# Recognizing a DUF1795 protein from Chitinophaga

A binder for this DUF1795 domain-containing protein from *Chitinophaga* faces a chemically mixed surface. Aromatic and aliphatic side chains lie among amides and charges, across strands, helices and loops. The problem is to cover the nonpolar patches without leaving the polar groups between them stripped of both water and partners.

Target sequence: MKHLCLLLTTGLFVLAACQNNTKSPKTEQEAFEQAAKSPGINAGAEKFTVTTPEGWQRLDTALNDVKATFLFAPASRDGFRSNINVVTESMRGASLDEYFEKNVAVMGQYMQNFSAGTKSEKEINGGKVKILEYSHSQNGLDMDVTMAVIPKNGIAYVITVTAPKGQRAKYQQQFEEVVKSFTIS

The starting design is a 70-residue, three-helix minibinder: QEELEEDDEELLEEIIELFKEIQQKIKESEIPGLHVFIQFLLDFLLSDKKDHGDYEDFKNILEKILEDIE

Computed backbone of the complex, before any changes:
């Protein structure tokens, strides 16, 4: 049961016996990994590094030419694969406060049952970081999320940990490890 | 992880394409929040036990988002 998109990634996605097709993903995680490798708009983000928590799986990619890192927690039976991701985005000349509040508004517009919790600011490695704890729902699952926004040279480096409701504390140490390990190389 | 039914495979392919279009439009627009839409996709893809209606609902959400950011 191979997926083929009627578009776009490498030509024909309709079921083909020929070797000229991109292999269709069999799972949702494989679909994301495949999409993350697709060509897209160029990114201007600076290179960054973060530490991978012990026992976690890592995927580094240019998601439509936007640099991203995905860190997957060991699999569990919670119905969701908990993860930390690092995504980059131009702040388009906004201040950190402006960027942060615009993103919170976008979350409220598009996420189901979005609930903003604690907003805080911290100094990490000599730089200002804004942090949001929030919750939302998808596919009948409630998620607890912590997001850290690190501004550097007009680019936002957004580090997000997502876990099932009630499990925010389970990954707090790994999230803090990843945020503190963040550097621009 | 379970293998997908053929109808859900087709919807997933459409979802991935819509997501790629959304990403490109966000870069071209003044709307911030690329990471919000990446989170959206991850939360959908990384949850277990989705049925056909879940795929249809998510596709419809992405279509609305794409229209909103046009």

Every structure and outcome here is a computational prediction, untested by experiment. Each variant is compared with the parent, the best design up to that point. Substitutions are always in the binder, and the residues they contact belong to the target.

## The flanks of the binder's second helix

Gln24→Tyr + Leu46→Gln + Tyr55→Arg is predicted to diminish binding. Leu46, at the end of helix 2, lies against the target's Phe72, Phe80, Arg81 and Asn83. Glutamine keeps the aromatic contacts and a backbone hydrogen bond to Arg81, but loses the other packing. Tyr24 finds no stable partner, and Arg55 replaces a hydrogen bond to Glu28 with a salt bridge. The binder also shifts, obscuring the cause.

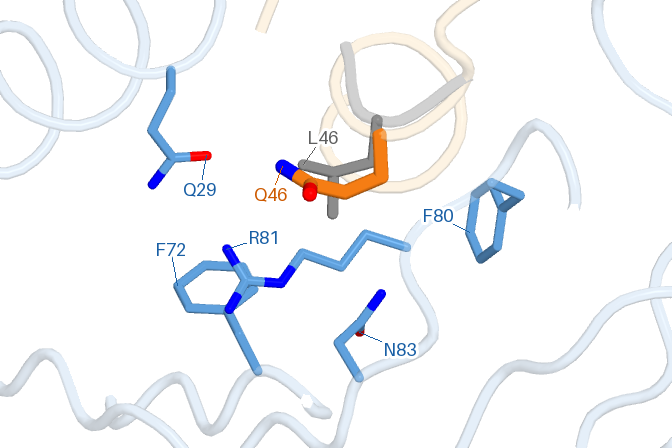
Leu46→Gln near the target's Phe72, Phe80 and Arg81, with the old side chain gray, the new one orange and target residues blue. In every panel, a dashed line is a polar contact in that particular model; a bond that most other predictions lack is treated as absent in the text.

With Glu2→Lys + Glu9→Gln + Glu13→Lys + Pro32→Leu, predicted affinity rises. In the loop before helix 2, Leu32 retains proline's contacts with the target's Tyr99 and Lys102 and also reaches Arg92, as suits a longer nonpolar side chain. In helix 1, Gln9 settles against Pro25 and Lys26, and Lys13 against Ser24, where the glutamates had little purchase. Lys2 remains peripheral. Either region could supply the gain, and this variant becomes the parent.

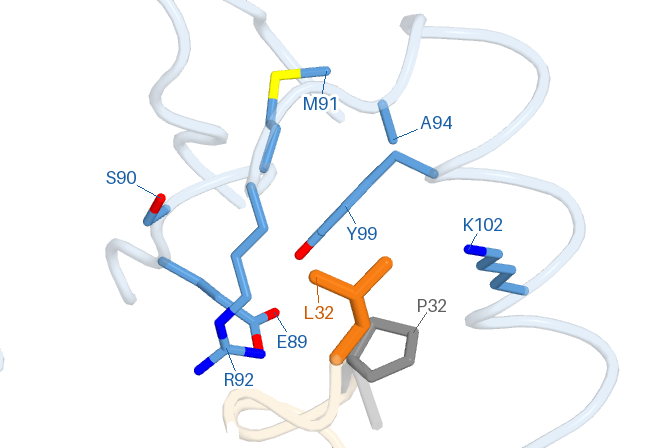
Pro32→Leu beside the target's Arg92, Tyr99 and Lys102.

## The face against the target's strands

Ile38→Ala + Gln39→His is predicted to bind more weakly. Both positions lie midway along helix 2. Alanine is too short to maintain isoleucine's contacts with the target's Leu63, Phe70 and Val87. Histidine bonds to Tyr134, giving up glutamine's hydrogen bonds to Asn85 and Thr162. Lost nonpolar burial and displaced polar pairing are both plausible costs.

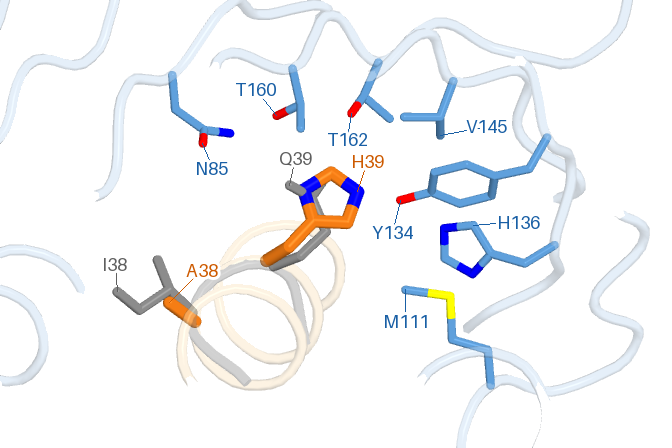
Gln39→His + Ile38→Ala, with the target's Asn85, Tyr134 and Thr162.

Gly33→His + Val36→Asn + Asp43→Asn + Leu45→Lys is predicted to impair binding severely. His33 loses glycine's backbone hydrogen bond to the target's Glu89, and polar Asn36 only grazes Val106 and Met107, which valine covers. Lys45 keeps Phe32 but loses Glu28. Asn43 trades a bond to His136 for one to Gln138 and meets Met143. The losses at 33 and 36 are plausible causes, though neither is isolated.

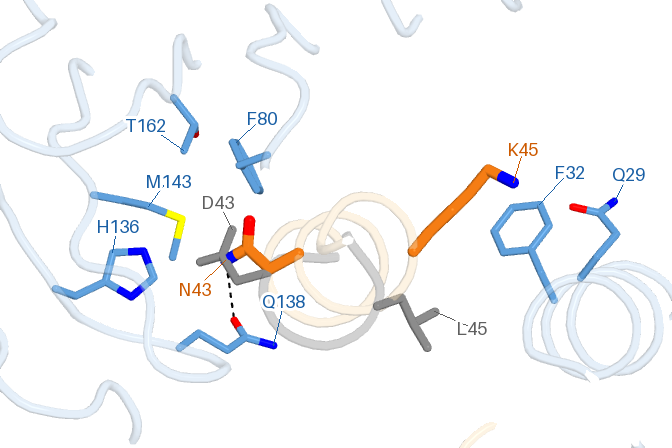
Asp43→Asn + Leu45→Lys near the target's Phe32, His136 and Gln138.

## The binder's amino terminus and the central interface

Gln1→Ser + Ile31→Val is predicted to be tolerated, with essentially no change. Ser1 loses contact with the target's Thr27, and Val31, in the loop before helix 2, lacks isoleucine's backbone bond to Arg92. These contacts appear dispensable, but the parent stays.

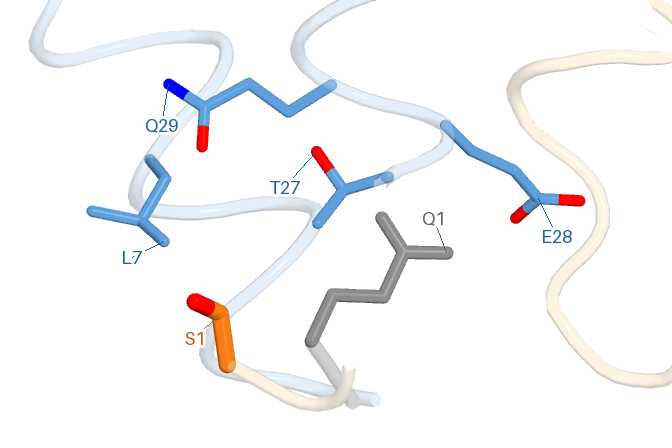
Gln1→Ser beside the target's Thr27.

Predicted affinity falls sharply with Leu4→Thr + Lys13→Tyr + Gln39→Phe. Thr4 loses leucine's backbone pairing with the target's Lys26 and its packing along that stretch, while Tyr13 leaves Ser24. Phe39 cannot make glutamine's side-chain hydrogen bonds and lies instead among Leu63, Val66, Ala68, Phe70 and Val87. The binder shifts, and the new hydrophobic contacts evidently fail to compensate.

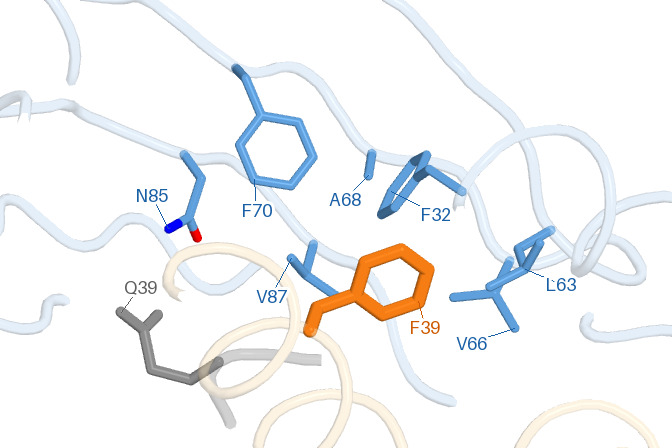
Gln39→Phe among the target's Leu63, Phe70, Asn85 and Val87.

Gln1→Lys + His35→Trp + Tyr55→Asn is predicted to be highly damaging. Early in helix 2, tryptophan keeps histidine's contacts with the target's Val87 and Val158, but bonds to Tyr99 instead of Asn103. Lys1 loses Thr27, and the shorter Asn55 loses Glu28. The binder moves, perhaps to accommodate the bulky indole.

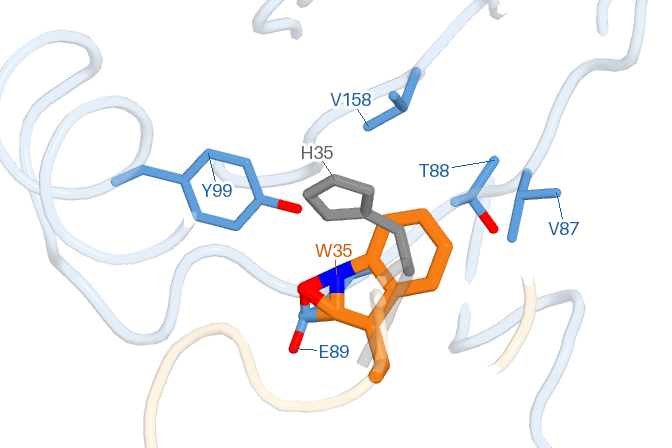
His35→Trp near the target's Val87, Tyr99 and Val158, with the old binder laid onto the new pose.

Glu3→Ile + Lys13→Arg + Phe44→Leu + Asp68→Asn is predicted to diminish binding greatly. In the parent, Glu3 forms a salt bridge with the target's Lys26, Lys13 meets Ser24, Phe44 meets Asn139, and Asp68 skirts Tyr110. Isoleucine cannot form that bridge, but the variant has no reliable placement, so contacts cannot explain the result.

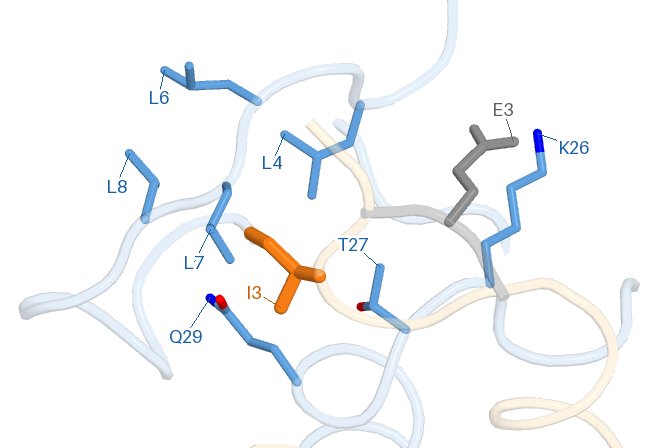
Glu3→Ile near the target's Lys26 and Thr27, with the variant laid onto the parent's pose.

## Around the target's Ala35 and Phe80

Lys27→Glu + Leu41→Phe + Leu46→Ser is predicted to boost binding. In helix 2, the larger Phe41 rests on the target's Ala35, which leucine scarcely reaches. Ser46 gives up Phe72, now met by the binder's Leu42, but keeps the backbone bond to Arg81 and adds a hydrogen bond to Asn83. A small hydroxyl side chain may suit this partly polar spot. Glu27 exchanges a salt bridge with Asp65 for a backbone bond to Arg92. All three pass into the new parent.

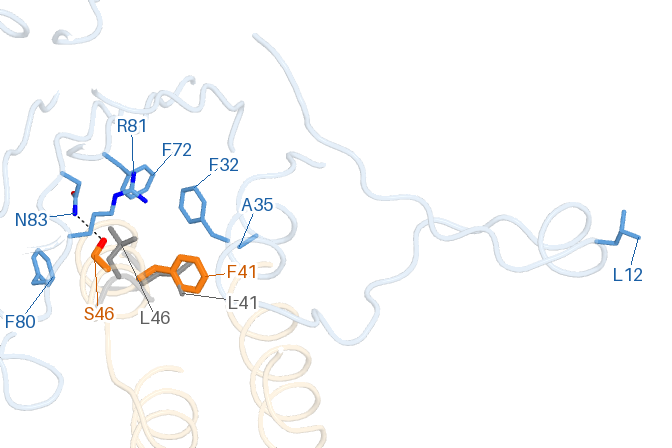
Leu46→Ser + Leu41→Phe, with the target's Ala35, Phe80, Arg81 and Asn83.

Ile31→Val + Asp43→Phe + Ser46→Phe is predicted to bind far more weakly. The new rings make extensive contacts with the target, including Phe80, yet the hydrogen bonds to His136 and Asn83 disappear. Val31 loses contact with Tyr110, and the binder's Ile38 leaves Leu63 and Phe70. Since Ile31→Val was tolerated earlier, crowding or burial of unpaired polar groups by the rings is the likelier cause.

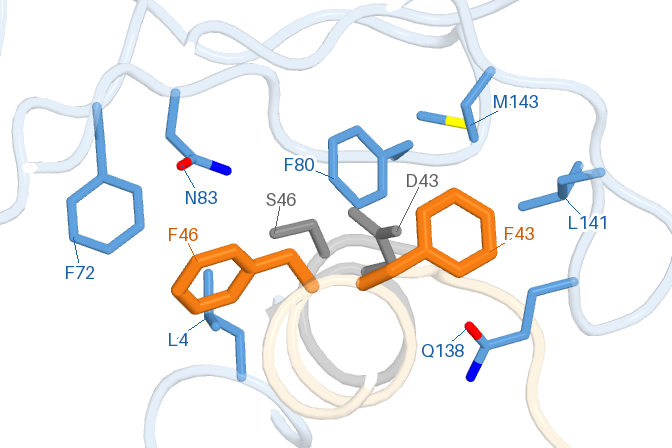
Ser46→Phe + Asp43→Phe around the target's Phe72, Phe80 and Met143.

For Gln23→His + Phe41→Arg + Lys50→Arg, predicted affinity falls steeply. The parent's Gln23 touches the target's Leu63, Phe41 covers Ala35, and Lys50 pairs with Glu28. A charge facing alanine's methyl group could be costly, but this remains conjecture because the variant cannot be placed with confidence.

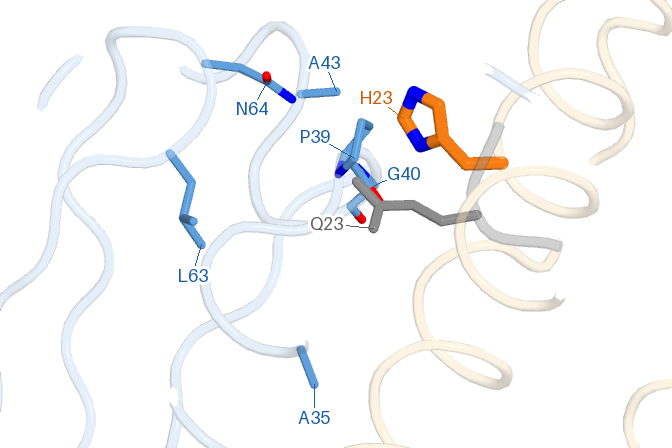
Gln23→His near the target's Leu63 and Asn64.

Leu34→Arg + Ser46→Thr + Ser47→Ala + Lys50→Arg is predicted to impair binding markedly. At the start of helix 2, Arg34 stays with the target's Glu89 but abandons leucine's nonpolar partners, Val66 and Val87. Thr46 retains only the backbone bond to Arg81, suggesting that even an added methyl may fit poorly. Ala47 remains marginal, and Arg50 preserves the Glu28 salt bridge, which points toward positions 34 and 46.

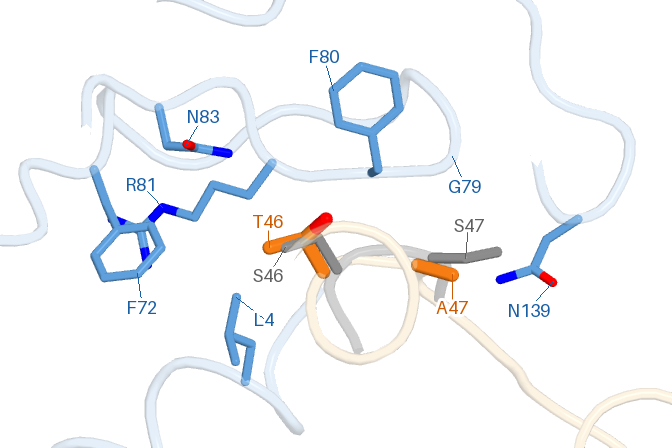
Ser46→Thr + Ser47→Ala beside the target's Phe80, Arg81 and Asn83.

## The target's polar groups and helical rim

His35→Asn + Phe40→Leu is predicted to be advantageous. Asn35 preserves the hydrogen bond to the target's Asn103 and adds a backbone bond to Glu89. Leu40 releases Tyr110 but keeps Met111 and its backbone bond to Gln138. The binder's Val36 now reaches Asn103 and Leu32 reaches Met91, so the smaller side chains may let helix 2 seat better. The pair is carried forward.

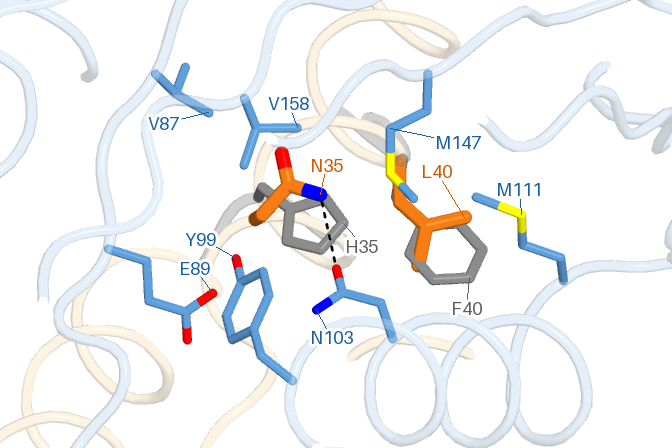
His35→Asn + Phe40→Leu, with the target's Glu89, Asn103 and Met111.

Ile16→Ser + Glu27→Gln + Asp54→Leu leaves predicted affinity about level. In helix 1, Ser16 replaces packing against the target's Pro25, Ala31 and Gln34 with hydrogen bonds to the backbone of Ala31 and Ala35. Gln27 gains Ile41, while position 54 keeps Asn139. Gains and losses may cancel, and the parent is retained.

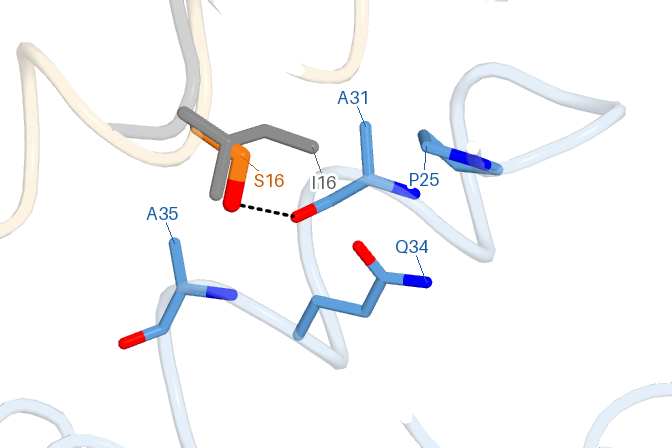
Ile16→Ser beside the target's Pro25, Ala31, Gln34 and Ala35.

Glu3→Asp + Glu30→Gly + Asp43→Asn is predicted to improve binding. Asp3 still touches the target's Lys26, without the salt bridge, and position 30 remains peripheral. Asn43 keeps the bond to His136, adds one to Gln138 and packs against Phe80 as well as Met143. A neutral amide can both donate and accept hydrogen bonds, and costs less to bury than a carboxylate. Asn43 also appeared in a much weaker variant, so its companions matter and its own contribution is uncertain. All three substitutions are kept.

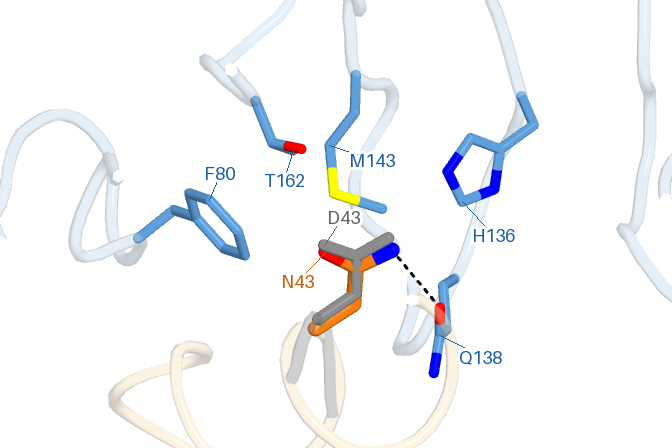
Asp43→Asn among the target's Phe80, His136, Gln138 and Met143.

## What the surface asks of a binder

That last variant is the best overall, with a confidently modelled interface and much tighter predicted binding than the start: QKDLEEDDQELLKEIIELFKEIQQKIEESGILGLNVFIQLFLNFLSSDKKDHGDYEDFKNILEKILEDIE

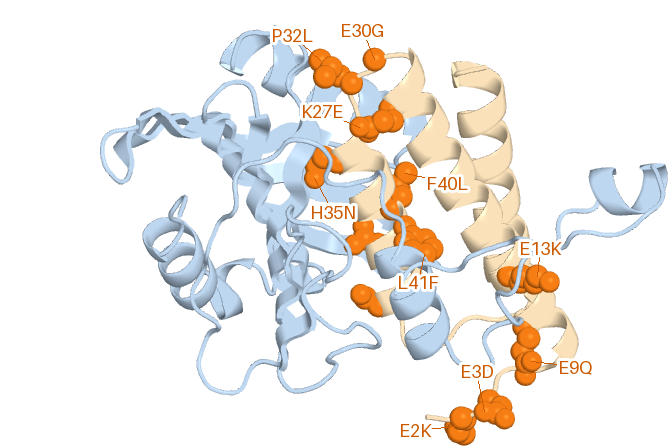
The final complex, with the target pale blue, the binder pale orange and side chains that differ from the start as orange spheres.

The predictions favor an interface carried by helix 2, although no substitution was tested alone. Nonpolar binder residues cover the target's hydrophobic patches: Leu32 at Tyr99, Val36 at Val106 and Met107, Ile38 at Val87, Leu40 at Met111, Phe41 at Ala35, and Leu42 at Phe70 and Phe72. Between them, neutral amides meet polar target groups: Asn35 with Asn103, Gln39 with Asn85, and Asn43 with His136 and Gln138.

Backbone hydrogen bonds fasten both ends of the helix, from the binder's Gly33, Leu34 and Asn35 to the target's Glu89, and from a small Ser46 to Arg81. At the periphery, the binder's Leu4 pairs with the target's Lys26, while Lys50 and Tyr55 engage Glu28.

The predictions disfavor variants with bulky aromatics at binder positions 35, 39, 43 or 46, arginine at 34 or 41, or weakened nonpolar packing at 36 or 38. On this surface, matching the size and polarity of each patch appears to matter more than adding contact.